Tuning a nanobody against a RelE family toxin

A tryptophan on a short strand marks one end of the site this nanobody is modelled to cover. Beside it, helices offer a tyrosine, leucines and valines, with charged side chains scattered around them. The target is a RelE family toxin from Bacteroidota, part of a toxin-antitoxin system. Every structure and binding effect here is a prediction, and nothing has been measured.

The target sequence, possibly one domain of the protein: MKVKWAHKAKIDYVDTLSYWKDRNGSTLYPQKIDTAVLKLEKEIAANPYFLAKYNNNLNLYRRSLMRGKYYLYYHIDEYNGVITIARFRSARQIPL

The starting nanobody: EVQLVESGGGLVQAGGSLRLSCVASGIGYNILVAAWYRQPPGNERDWVATIMPSQIDYADSVKGRFTVSRDNAKNTLYLQMNSLEPEDTATYYCWDIISRIWGQGTLVTVSS

Numbering runs sequentially along each chain and follows no antibody scheme. At the start, the binder's CDR1 loop lies against the target's Thr27 and the helix that follows, CDR2 reaches Trp5, Lys10, Tyr13 and Glu41, and CDR3 meets the stretch from Val14 to Asp22. Each step edits the binder and is compared with the parent, the best design so far.

Step 1, Gly28Leu/Ser99Tyr, ranks about level with the parent. In CDR1, the new leucine keeps glycine's backbone hydrogen bonds to the target's Thr27 and adds packing against its Ser26 and Leu28. In CDR3, tyrosine rests on Lys21 and Thr27, which serine only grazed. The binder's Arg100 loses its salt bridge to Asp22, however, and the extra contact brings no net gain. The parent stays.

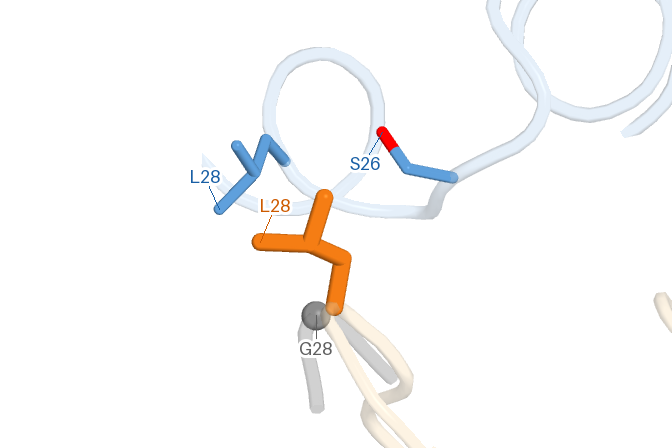
Gly28Leu beside the target's Ser26 and Leu28, with the old side chain in gray, the new one in orange and target residues in blue. Each close-up shows one of several predicted models, with close polar atoms joined by dashes; the discussion ignores those that don't recur across predictions.

Ser54Arg, step 2, underperforms badly in silico. This CDR2 serine hydrogen bonds to the target's Glu41 through both backbone and side chain, while the arginine variant has no reliable pose. Arginine looks like a natural partner for glutamate, but it is probably too long for a spot where serine already reaches.

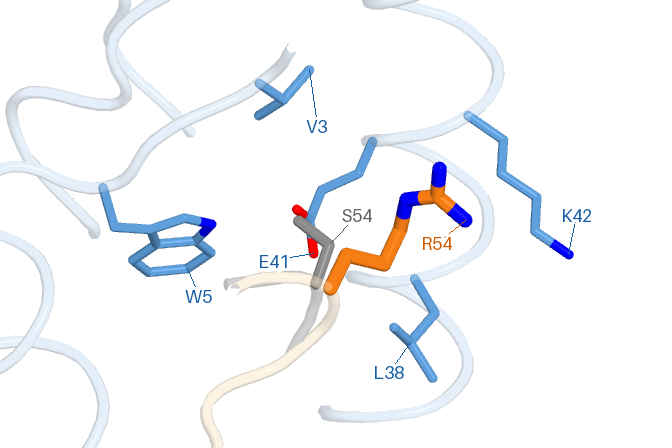
Ser54Arg with the target's Trp5, Leu38, Glu41 and Lys42.

Step 3 tries Val33Leu/Ile98Val, and the ranking hardly moves. In CDR1, Leu33 extends valine's contact with the target's Tyr13 to Val14 and Leu17. In CDR3, the smaller Val98 lets go of Val14, keeps Leu17 and Lys21, and gains a backbone hydrogen bond to Ser18. Nearby, the binder's Leu32 loses Leu17 and its Met52 trades Tyr13 for Val14. The hydrophobic contact seems merely redistributed, and neither edit is kept.

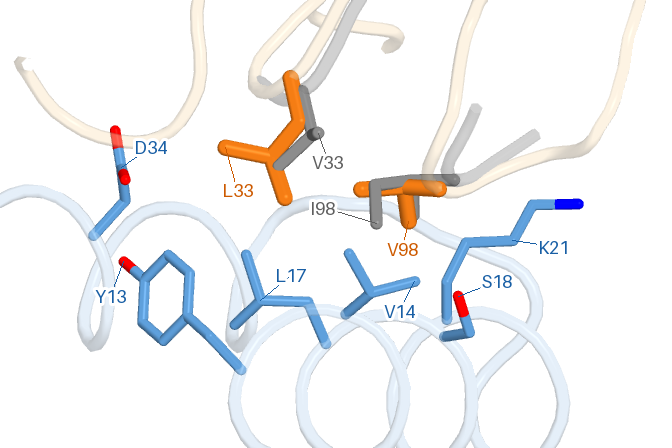
Val33Leu/Ile98Val with the target's Tyr13, Val14, Leu17, Ser18 and Lys21.

With Leu32Phe, step 4 ranks far worse. The CDR1 leucine nestles among the target's Leu17, Pro30, Gln31 and Asp34, bridging neighboring helices. Phenylalanine is also hydrophobic, but its broad, rigid ring may suit that space poorly. No convincing complex emerges, so the reason remains an inference.

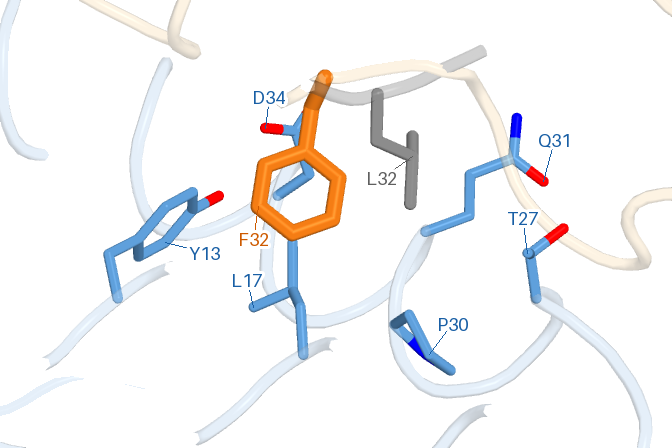
Leu32Phe laid onto the parent's pose, near the target's Leu17, Pro30, Gln31 and Asp34.

Step 5, Ile98Pro, falls far below the parent in silico. Isoleucine here covers the target's Val14, Leu17 and Lys21, and with proline the binder's placement becomes uncertain. Valine was tolerated in step 3, so proline's constraint on the CDR3 backbone is a likelier culprit than its smaller size alone.

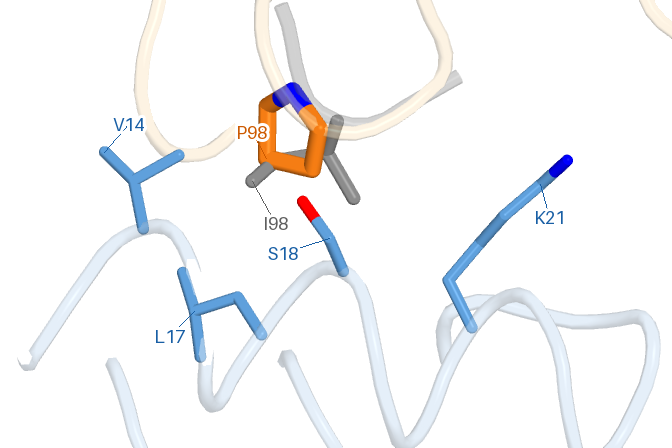
Ile98Pro facing the target's Val14, Leu17, Ser18 and Lys21.

Leu32Arg/Ser99Ile also ranks far worse in step 6, and yields no trustworthy pose. It puts a long, charged side chain where leucine packed against the target's Leu17 and Pro30, and a branched one where serine brushed Lys21 and Thr27. The arginine is the more suspicious change, though this pair cannot separate the two.

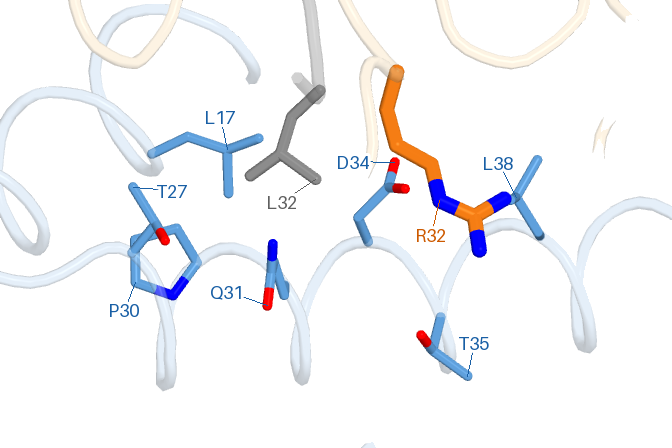
Leu32Arg among the target's Leu17, Pro30, Gln31 and Asp34.

In step 7, Tyr29Gln/Val33Ile underperforms the parent in silico. The CDR1 tyrosine lay against the target's Lys21 and hydrogen bonded to the backbone of Gly25, whereas glutamine only skims that region. Ile33 reaches Val14 and Leu17 as well as Tyr13, but the binder's Ile98 loses Val14 and its Asn30 loses a hydrogen bond to Thr27. Either edit could be responsible, and both are dropped.

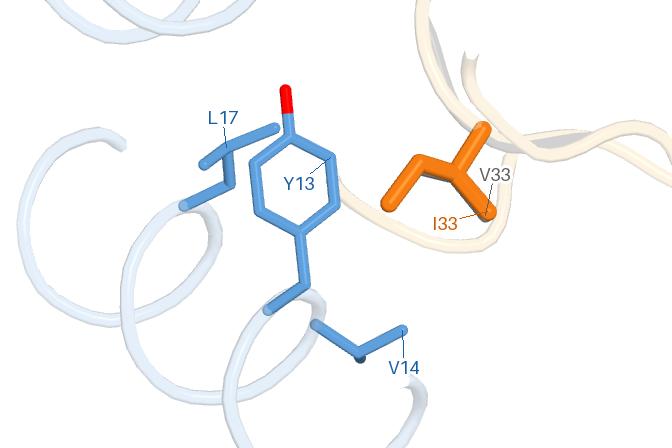
Val33Ile against the target's Tyr13, Val14 and Leu17.

Step 8 combines Leu32Phe/Asp57Glu and ranks worse. This time phenylalanine does have a pose, keeping leucine's partners and adding the target's Thr27, while Glu57 in CDR2 preserves aspartate's salt bridge to Lys10. Elsewhere, the binder's Asn30 loses a hydrogen bond to Thr27 and Arg100 parts from Asp22. The ring may fit only by disturbing its surroundings. The contacts do not explain why this pair suffers less than Leu32Phe alone.

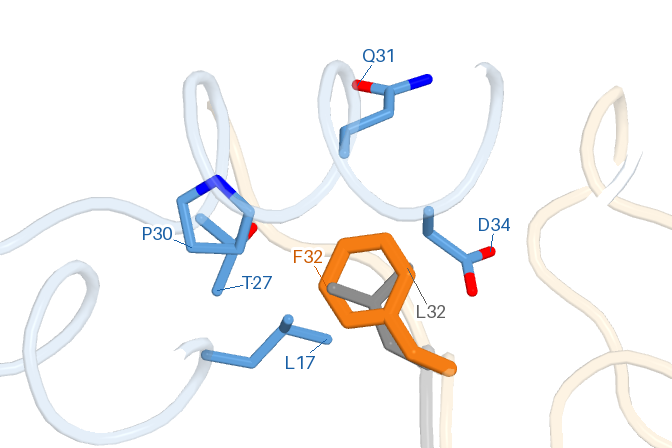
Leu32Phe with the target's Leu17, Thr27, Pro30, Gln31 and Asp34.

Ser99Asp, step 9, leaves the ranking essentially unchanged. Where serine made glancing contact, aspartate packs against the target's Lys21 and forms a salt bridge with it. Such a pair at the edge of an interface competes with water, which may be why it earns nothing here. The parent keeps serine.

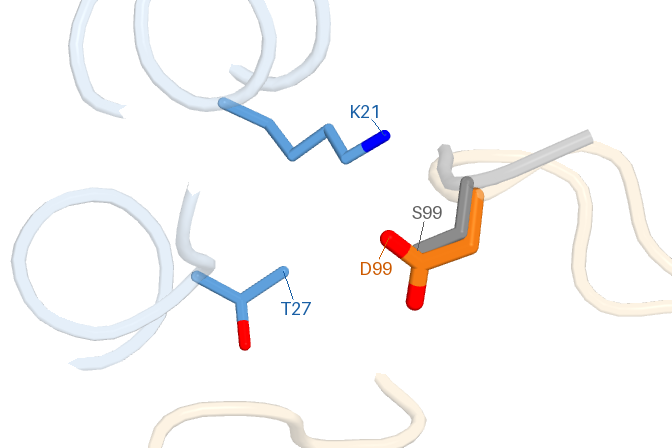
Ser99Asp near the target's Lys21 and Thr27.

For step 10 the edit is Tyr29Ser, and it ties with the parent in silico. Tyrosine's packing on the target's Lys21 and its hydrogen bond to Gly25 both vanish, leaving serine faintly touching Thr27. The ring therefore seems dispensable, and its loss alone is unlikely to explain step 7. The edit is not carried forward.

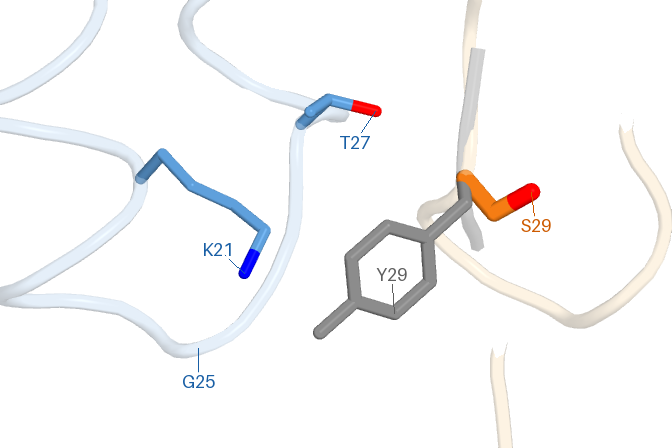
Tyr29Ser with the target's Lys21, Gly25 and Thr27.

Step 11, Arg100Tyr, ranks about the same as well. The CDR3 arginine formed a salt bridge with the target's Asp22, and tyrosine finds no lasting partner. Arginine stays, but its bridge appears to contribute little, so losing it is a weak explanation for step 8.

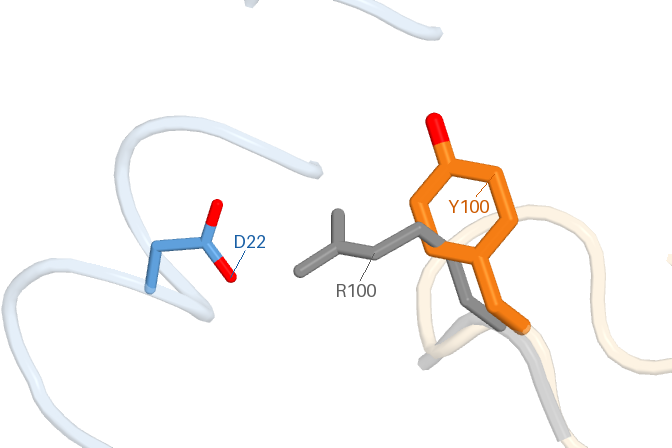
Arg100Tyr beside the target's Asp22.

Gln55Asn/Asp57Gln outperforms the parent in silico in step 12. The shorter Asn55 gives up packing on the target's Lys4 but keeps both the contact with Trp5 and the hydrogen bond to its backbone. Gln57 replaces the salt bridge to Lys10 with a neutral hydrogen bond, and the binder's Met52 now reaches Trp5. CDR2 may be settling more comfortably against the tryptophan, though neither edit can be credited alone. Both enter the new parent.

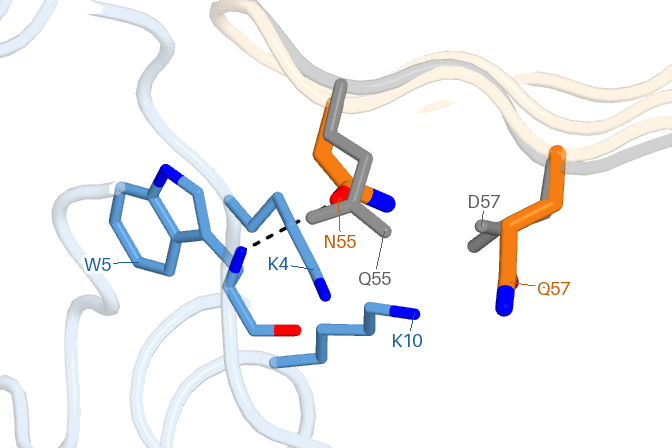
Gln55Asn/Asp57Gln with the target's Lys4, Trp5 and Lys10.

Step 13 applies Leu32Arg by itself, and it ranks far worse. Leucine's packing on the target's Leu17, Pro30, Gln31 and Asp34 gives way to a complex that cannot be placed with confidence. Arginine alone could thus account for step 6. Even with Asp34 nearby, this space seems to need a compact hydrophobic group more than a matching charge.

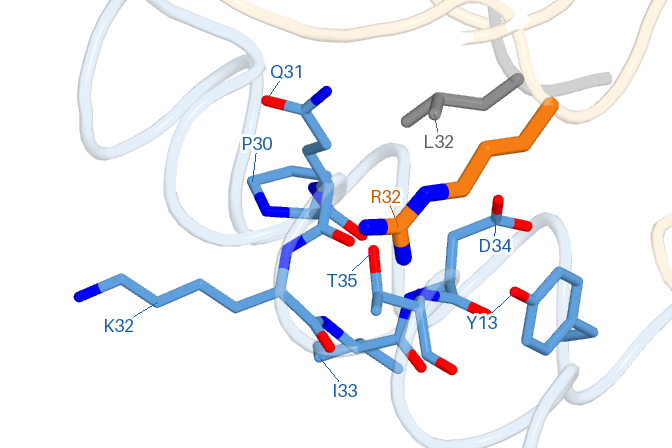
Leu32Arg laid onto the parent's pose, near the target's Pro30, Gln31, Asp34 and Thr35.

In step 14, Asn30Pro/Asn55Met underperforms by a wide margin in silico, with no dependable pose. The parent's Asn30, in CDR1, makes a backbone hydrogen bond to the target's Thr27 and both packs on and bonds to Gln31. Proline lacks a backbone NH and a polar side chain, while methionine cannot reproduce Asn55's amide bond donor near the backbone of Trp5. Either change could do the damage.

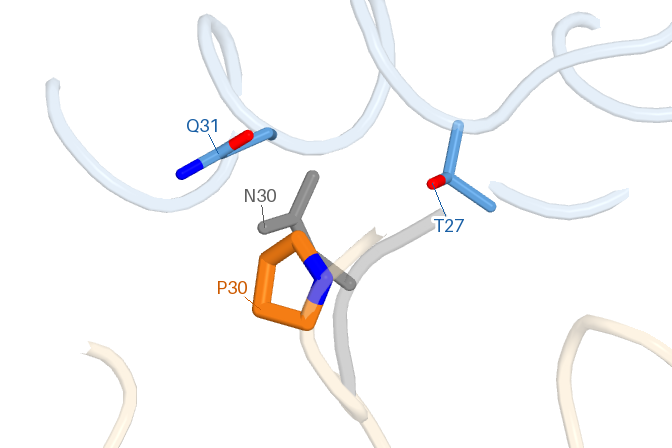
Asn30Pro next to the target's Thr27 and Gln31.

Met52Trp, step 15, ranks worse than the parent. This CDR2 methionine touches the target's Trp5, Lys10 and Tyr13, whereas tryptophan keeps Lys10 and picks up Val14 but leaves both aromatic residues. The binder's Ser54 also loses its backbone hydrogen bond to Glu41, and Asn55 stops packing on Trp5. The bulky ring probably pushes the loop out of position.

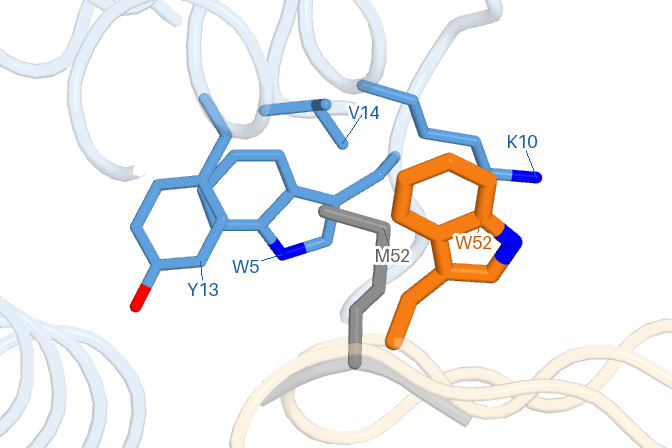
Met52Trp with the target's Trp5, Lys10, Tyr13 and Val14.

Step 16 makes Pro53Ala, which ranks better. Proline in CDR2 contacted the target's Trp5, Tyr13, Val37 and Leu38, and alanine retains only the aromatic partners. The contacts alone do not explain the gain, but removing proline's ring may relieve crowding or let the backbone relax. Ala53 joins the parent.

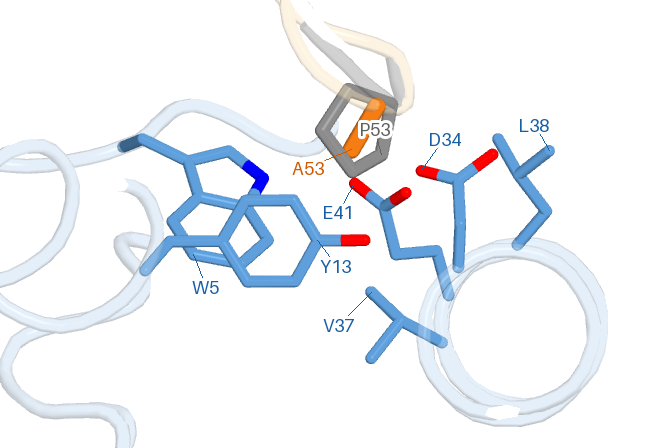
Pro53Ala among the target's Trp5, Tyr13, Val37 and Leu38.

With Met52Leu, step 17 outperforms the parent in silico. Leucine packs on the same target residues as methionine, Trp5, Lys10 and Tyr13, so no new partner accounts for the result. A compact, less flexible side chain may fill the space more neatly, which agrees with tryptophan faring worse there. Leu52 is carried forward.

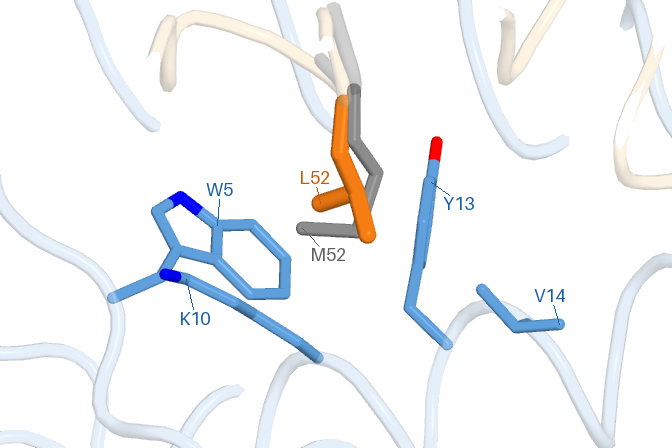
Met52Leu with the target's Trp5, Lys10, Tyr13 and Val14.

Step 18, Leu32Asn, ranks worse. Asparagine is close to leucine in size and still touches the target's Leu17 and Asp34, but it loses Pro30 and swaps packing on Gln31 for a hydrogen bond. That bond apparently does not repay the lost hydrophobic surface, and leucine stays.

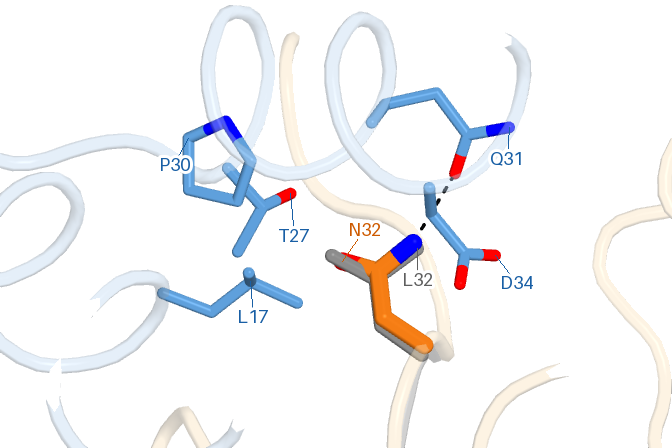
Leu32Asn among the target's Leu17, Pro30, Gln31 and Asp34.

The best design overall is the one from step 17, carrying Met52Leu/Pro53Ala/Gln55Asn/Asp57Gln, all in CDR2. It ranks far better than the start in silico, and its predicted interface is confident.

Its sequence: EVQLVESGGGLVQAGGSLRLSCVASGIGYNILVAAWYRQPPGNERDWVATILASNIQYADSVKGRFTVSRDNAKNTLYLQMNSLEPEDTATYYCWDIISRIWGQGTLVTVSS

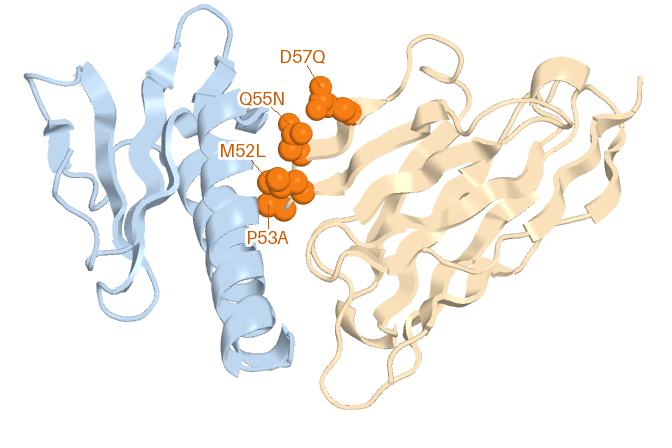
The final complex, with the target in pale blue, the binder in pale orange and the side chains that differ from the start as orange spheres.

Against this target, the predictions favor modestly sized side chains that fit closely. Around the target's Trp5, Lys10 and Tyr13, the binder does best with leucine at 52 and alanine at 53, alongside the neutral amides Asn55 and Gln57, which were only tested as a pair. The small, polar Ser54 suits the target's Glu41. Binder position 32 favors leucine between Leu17 and Pro30, where aromatic, charged and polar replacements all rank worse.

The modelled interface also rests on backbone hydrogen bonds from the binder's Gly28 and Asn30 to the target's Thr27, and on aliphatic side chains at 33, 97 and 98 covering Tyr13, Val14 and Leu17. The framework's Arg70 pairs with the target's Asp34 but was never varied. Binder positions 29, 99 and 100 look more forgiving, with little predicted return from the salt bridges at 99 and 100. The predictions argue against large rings at 32 and 52, arginine at 32 and 54, proline at 98 and possibly at 30, and choosing an edit simply because it touches more of the target.